Interviewer: The target is the N,N'-diacetylchitobiose-specific EIIB component of the Escherichia coli PTS system.

Target sequence: MEKKHIYLFCSAGMSTSLLVSKMRAQAEKYEVPVIIEAFPETLAGEKGQNADVVLLGPQIAYMLPEIQRLLPNKPVEVIDSLLYGKVDGLGVLKAAVAAIKKAAAN

Starting minibinder: MSAVIRRFVHVAAANAEFNDEVRAAVRDLHNDYRRSGLTVDEMIAVVRAAFERELPDASDDARAAFESHLEAFSNFAELRAVYDSQ

Backbone model:
């Protein structure tokens, strides 16, 4: 089963390392074959080309239209601010998988 | 009642923590679920009925453990749905 790539982007100076760590722990727990990585927002056009889903930190929600334009064939979503603030790894992982599934159905 | 469901009930009720034995029971239950034609909610209802039939006198701790691991099954099914094309 080929691993899906879940890439997160956030504003400079913001750390998503705890969120990514919690997402990875949930993926391991439920045997979900994914690769989860985070990058600075400036790399969205470059790194996003290899993603199965692109997730944006809520602080860069304003970039959504531009990133969608750079990545027209990729699902791009803003992380729910409540999930982000709670550092809810399971919730964010569920949202990522749902976006991948929706894109595959289209 | 399938042997897979009975095993899940007993394993889930007996283990306070999500460990490798619980994970294997969840995985096997998910395989049974995929073959069943049921919705996730319908499978949850079937498994709960099996729990009450198998362990009617379960302690509060055993009931809490069972419910926690039944929630893990629900999460497992949701998270792996992207791979269910097949």
């Amino acid at each position: 089963m080929e691993k899906k790539h879940i890439y997160l982007f956030c504003s400079a100076g913001m750390s998503t390392s705890l969120l990514v760590s919690k997402m990875r722990a949930q993926a391991e727990k439920y045997e979900v074959p994914v690769i989860i990585e985070a990058f600075p927002e400036t790399l969205a056009g470059e790194k996003g080309q290899n993603a199965d889903v692109v997730l944006l930190g809520p602080q860069i929600a304003y970039m959504l239209p531009e990133i969608q334009r750079l990545l027209p064939n990729k699902p791009v979503e803003v992380i729910d601010s409540l999930l982000y603030g709670k550092v809810d790894g399971l919730g964010v992982l569920k949202a990522a998988v749902a976006a991948i599934k929706k894109a595959a159905a289209n | 009642m399938s042997a897979v469901i009975r095993r899940f009930v007993h394993v889930a009720a007996a283990n306070a923590e999500f460990n490798d034995e619980v994970r294997a029971a969840v995985r096997d239950l998910h395989n049974d679920y995929r073959r069943s034609g049921l919705t996730v909610d319908e499978m949850i209802a079937v498994v709960r009925a099996a729990f009450e039939r198998e362990l009617p006198d379960a302690s509060d701790d055993a009931r809490a453990a069972f419910e926690s691991h039944l929630e893990a099954f629900s999460n497992f099914a949701e998270l792996r749905a992207v791979y269910d094309s097949q």

All structures here are modelled, and every effect on binding is predicted rather than measured.

What does N75D do in the binder's fourth helix?

Designer: It is predicted to destabilize the complex, so the starting design remains the reference. Asn75 hydrogen-bonds to target Tyr30 and Lys94. Aspartate trades those bonds for a salt bridge to Lys94, apparently a poor exchange.

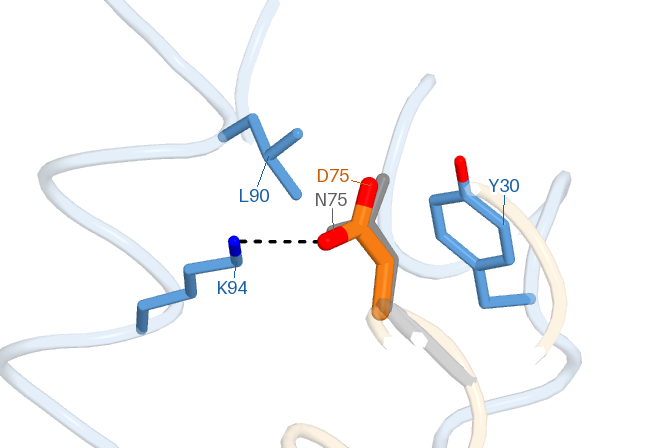
N75D beside target Tyr30 and Lys94, with the old side chain gray, the new one orange and target residues blue. Here and below, any dashes link polar atoms that lie close in one sampled model; the text counts only contacts that most of the models share.

Interviewer: And A72D, a turn earlier?

Designer: This mutation is predicted to stabilize the complex, and the mutant becomes the reference. Alanine only grazes target Tyr30. Aspartate rests against that ring, hydrogen-bonds to it and forms a salt bridge with target Lys29. Here the acid adds polar contacts without sacrificing any, which may explain the benefit.

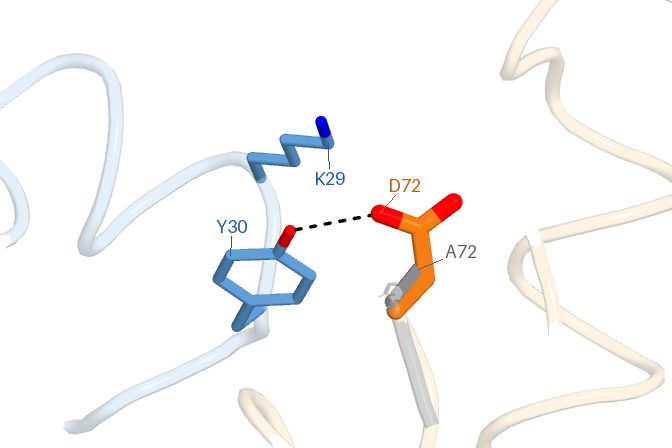
A72D with target Lys29 and Tyr30.

Interviewer: What about R23Q in helix 2, with F76K and Y83F in helix 4?

Designer: Together they are predicted to stabilize the complex slightly, and all three carry forward. Gln23 keeps the hydrogen bond to target Lys29's backbone. Lys76 still lies against target Tyr30 and adds a salt bridge to Glu31. Phe83 gives up tyrosine's bond to the backbone of target Pro33 but reaches the nonpolar Val32, Val34 and Val97. This mutant alone cannot apportion the credit.

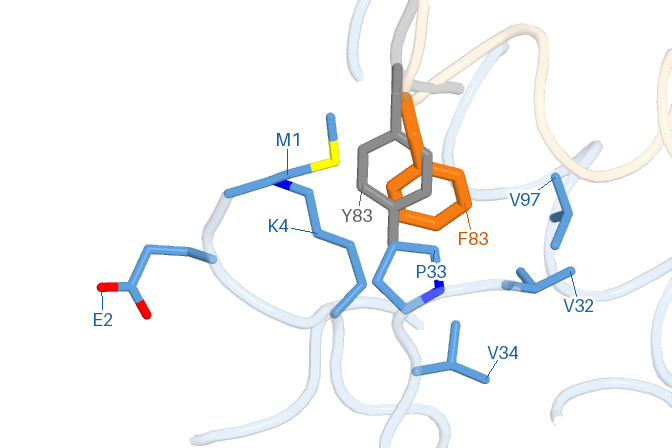
Y83F among target Met1, Lys4, Val32, Pro33, Val34 and Val97.

Interviewer: How does the loop mutation F18E fare with N75P and A81Q?

Designer: The combination is predicted to destabilize the complex greatly. No reliable binding arrangement emerges, so there are no new contacts to interpret. Proline may disrupt helix 4, and glutamate removes a ring that sits against target Lys29, but neither cause is isolated.

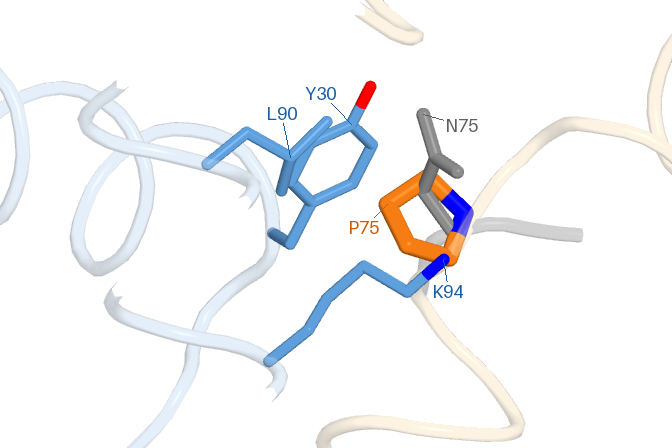
N75P with target Tyr30, Leu90 and Lys94.

Interviewer: What follows from the charge reversal E78R?

Designer: Predicted stability hardly changes, and the reference keeps Glu78. Its salt bridge to target Lys94 disappears in the mutant, where arginine merely brushes Val97. That bridge seems dispensable.

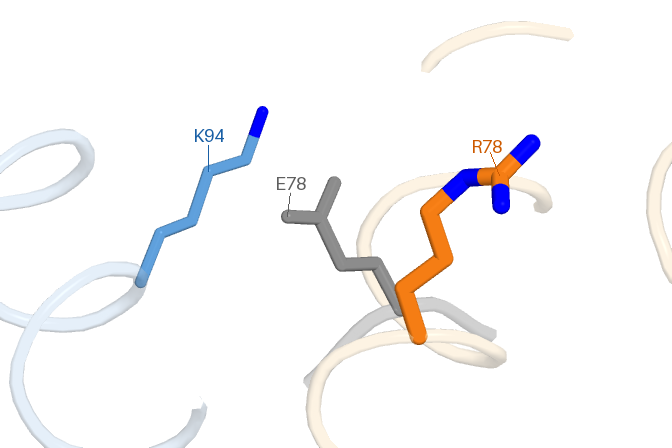
E78R near target Lys94.

Interviewer: And K76L, E78D and R80Y together?

Designer: They are predicted to destabilize the complex severely and are dropped. Leu76 cannot pair with target Glu31, while Asp78 preserves the bridge to Lys94. Tyr80 spreads over target Glu31, Val32 and Pro33, as binder Phe83 loses Met1 and Val32. Lost charge pairing or crowding could be responsible.

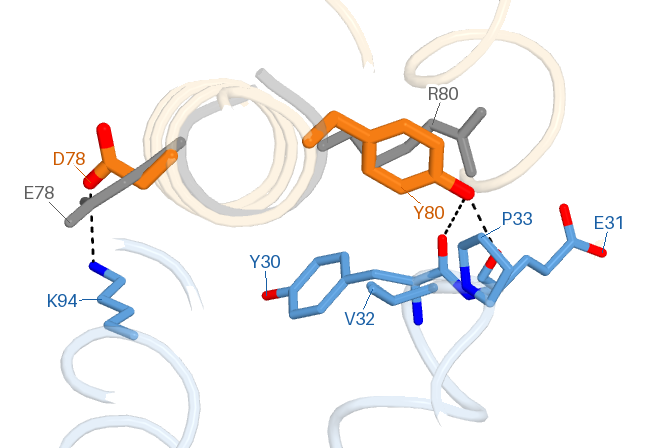
R80Y and E78D with target Tyr30, Glu31, Val32, Pro33 and Lys94.

Interviewer: What does L79F do?

Designer: It leaves predicted stability about level, so Leu79 stays. From helix 4, leucine nestles among target Tyr30, Val32, Leu93, Lys94 and Val97. Phenylalanine also reaches Leu90, while binder Val82 loses target Ile100. This largely nonpolar patch seems to accept extra bulk without rewarding it.

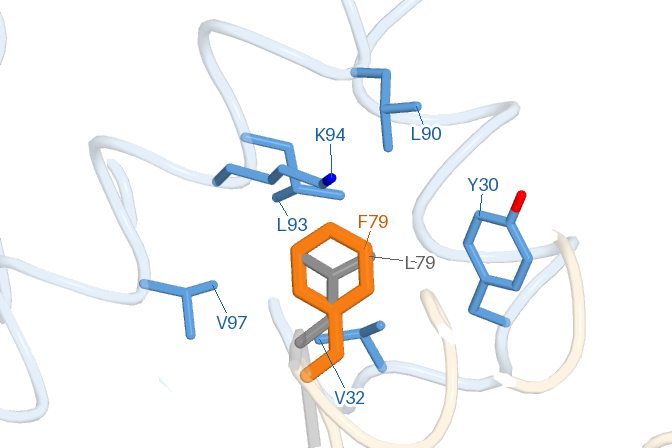
L79F among target Tyr30, Val32, Leu90, Leu93, Lys94 and Val97.

Interviewer: How about K76M, R80M and A81Q?

Designer: The predicted effect is roughly neutral, and the reference stands. Met76 keeps contact with target Tyr30 but forfeits the Glu31 salt bridge. Met80 exchanges a bond to target Glu31's backbone for packing against Val32 and Pro33, and Gln81 hydrogen-bonds to target Lys101. Gains and losses may cancel.

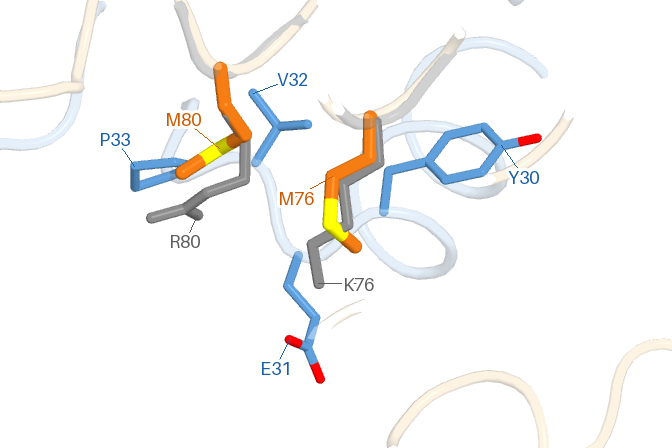
R80M and K76M with target Tyr30, Glu31, Val32 and Pro33.

Interviewer: Back in helix 2, what about Q23L?

Designer: It is predicted neither to stabilize nor to destabilize the complex, so Gln23 remains. Leucine loses the hydrogen bond to target Lys29's backbone and only skims Lys29 and Glu31, suggesting that the bond contributes little.

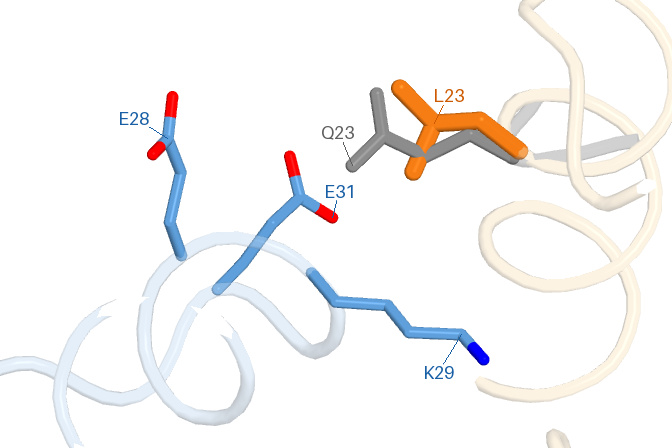
Q23L beside target Glu28, Lys29 and Glu31.

Interviewer: And L79M?

Designer: Predicted stability is much the same, and leucine is retained. Methionine touches the same target residues plus Leu90, while binder Phe83 slips off target Val34 and Val97. Several hydrophobic shapes appear to fit position 79.

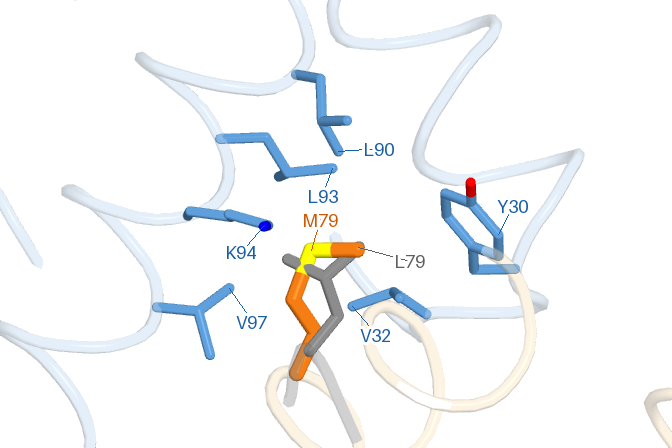
L79M among target Tyr30, Val32, Leu90, Leu93, Lys94 and Val97.

Interviewer: What happens with K76V?

Designer: Valine is predicted to destabilize the complex, so Lys76 stays. Contact with target Tyr30 survives, but the Glu31 salt bridge goes, and binder Leu79 and Phe83 lose some packing. The mutant containing Met76 tolerates losing that bridge, so valine's short, branched shape, which suits helices poorly, may also matter.

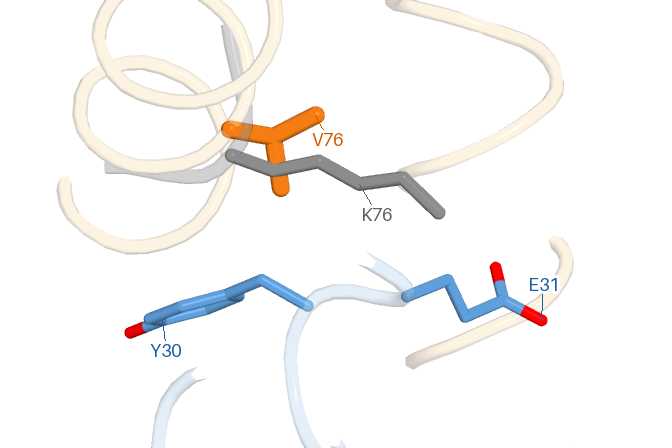
K76V with target Tyr30 and Glu31.

Interviewer: What of F18K, V82W and F83Y?

Designer: This mutant is predicted to destabilize the complex sharply and is set aside. Lys18 loses the loop's contact with target Lys29. Trp82 leaves target Val97 and extends to Met1 and Lys4, while Tyr83 retains only Met1. Helix 2 also loses its links to target Lys29 and Glu31. Tryptophan may displace its neighbor, though the three effects cannot be separated.

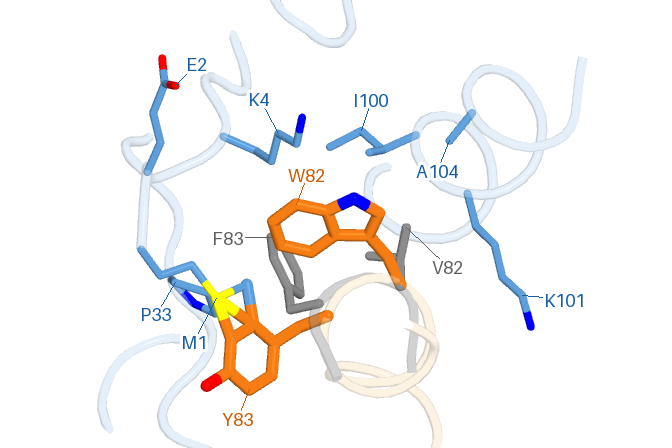
V82W and F83Y with target Met1, Lys4, Pro33, Ile100 and Lys101.

Interviewer: What does R80M do alone?

Designer: It is predicted to stabilize the complex slightly and joins the reference. Arginine's bond to the backbone of target Glu31 gives way to contact with Val32 and Pro33, nonpolar surfaces that plausibly suit methionine. Binder Gln23 and Lys76 also gain hydrogen bonds to the target backbone, at Glu28 and Tyr30 respectively.

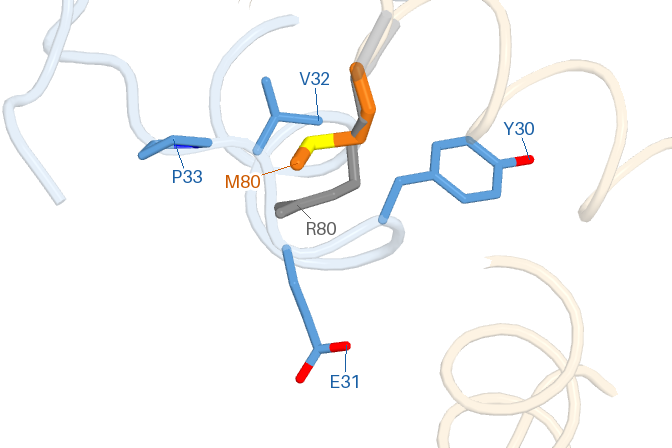
R80M beside target Tyr30, Glu31, Val32 and Pro33.

Interviewer: And R27K in helix 2?

Designer: No appreciable change in stability is predicted, and Arg27 is kept. Both residues form a salt bridge with target Glu31, so either positive side chain seems adequate.

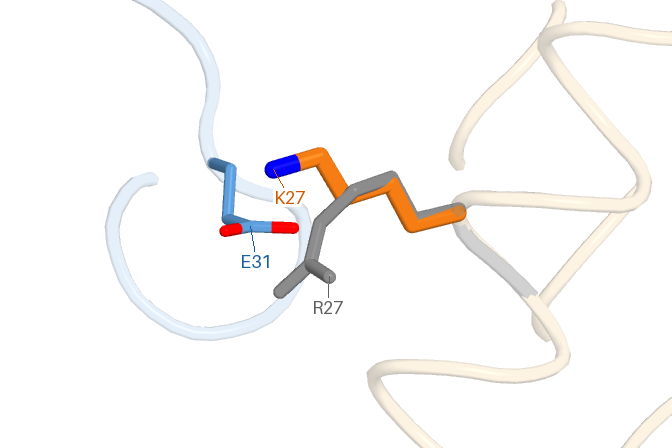
R27K with target Glu31.

Interviewer: How does L79H compare?

Designer: Histidine is predicted to destabilize the complex strongly, so Leu79 remains. The contacts alone don't explain this, since histidine keeps leucine's partners and adds target Leu90. With phenylalanine and methionine both tolerated, the likely cost is burying a polar ring in hydrophobic surroundings.

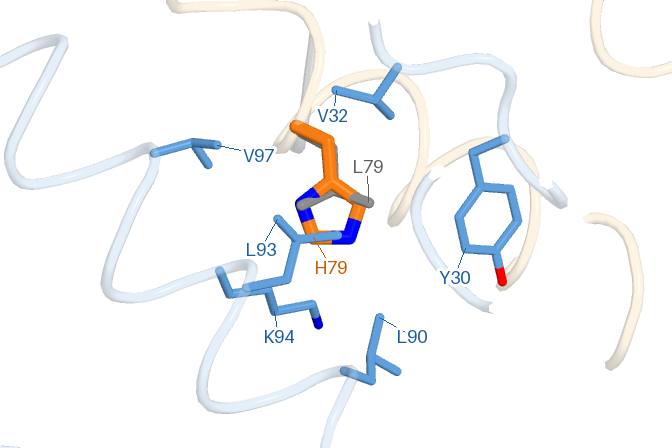
L79H among target Tyr30, Val32, Leu90, Leu93 and Lys94.

Interviewer: What about A14S in helix 1, with S74G and N75H?

Designer: The complex is predicted to be about as stable as before, and none carries forward. Binder positions 14 and 74 make no lasting target contact in either form. His75 keeps the hydrogen bond to target Lys94, loses the one to Tyr30 and gains contact with Leu90.

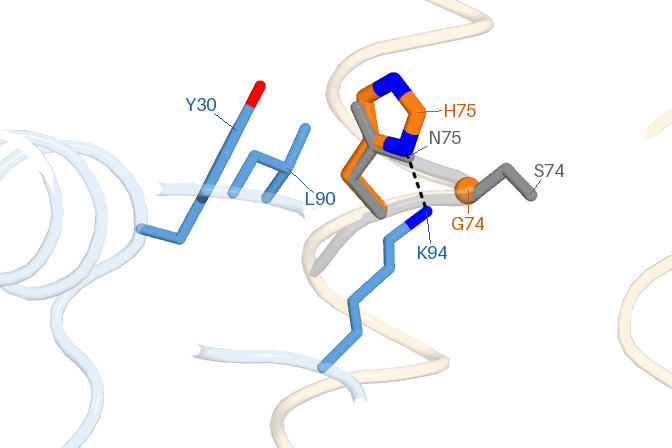
N75H and S74G with target Tyr30, Leu90 and Lys94.

Interviewer: What if K76F restores the starting residue?

Designer: That is predicted to destabilize the complex by a wide margin, and the reference holds. Phenylalanine still meets target Tyr30 but can neither bond to its backbone nor pair with Glu31. Binder Gln23 also loses its bonds to the target backbone, bonding to Glu31 instead. This single mutation supports Lys76 as a contributor to the earlier triple mutant's gain.

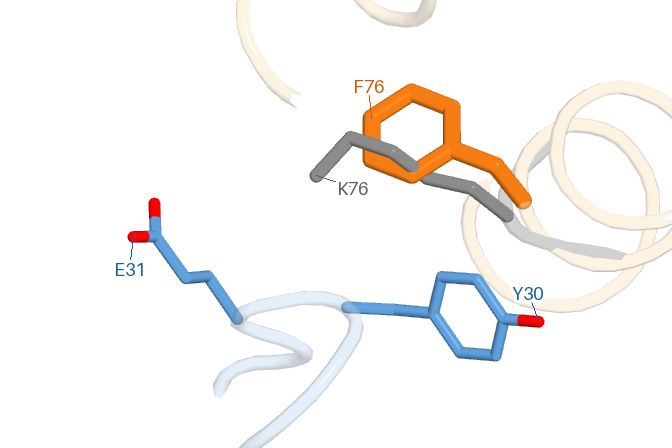
K76F beside target Tyr30 and Glu31.

Interviewer: And N75H by itself?

Designer: Its predicted effect on stability is negligible, so Asn75 stays. Histidine again keeps the hydrogen bond to target Lys94 and touches Leu90, perhaps offsetting the lost bond to Tyr30.

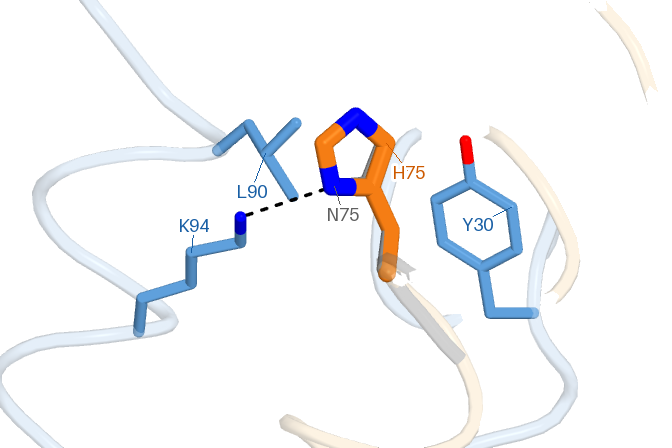
N75H with target Tyr30, Leu90 and Lys94.

Interviewer: Which design comes out best overall?

Designer: The one carrying R23Q, A72D, F76K, R80M and Y83F, which together are predicted to stabilize the complex greatly relative to the start.

Final sequence: MSAVIRRFVHVAAANAEFNDEVQAAVRDLHNDYRRSGLTVDEMIAVVRAAFERELPDASDDARAAFESHLEDFSNKAELMAVFDSQ

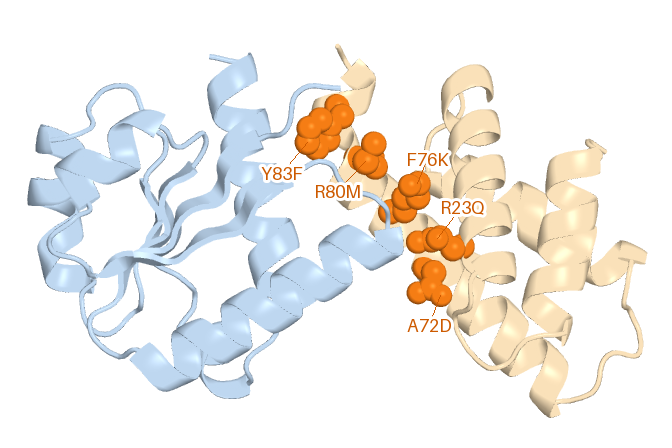
The whole final complex, with the target pale blue, the binder pale orange and side chains that differ from the start as orange spheres.

Interviewer: What does this target want from a binder?

Designer: The predictions favor an interface carried by helix 4, with complementary charges around target Tyr30: binder Asp72 facing target Lys29, and binder Lys76 facing target Glu31, supported by a positive residue at 27. Position 75 prefers a neutral hydrogen-bonding side chain, asparagine or histidine, to aspartate.

Further along the binder helix, they favor hydrophobic residues: leucine, methionine or phenylalanine at 79, and methionine at 80 against target Val32 and Pro33. Binder Val82 and Phe83 complete that surface, although neither is varied alone. Positions 23 and 78 appear more forgiving.

The predictions argue against histidine at 79 and valine or phenylalanine at 76. Proline at 75 and large aromatics at 80 or 82 also merit caution, though that evidence comes only from combined mutations.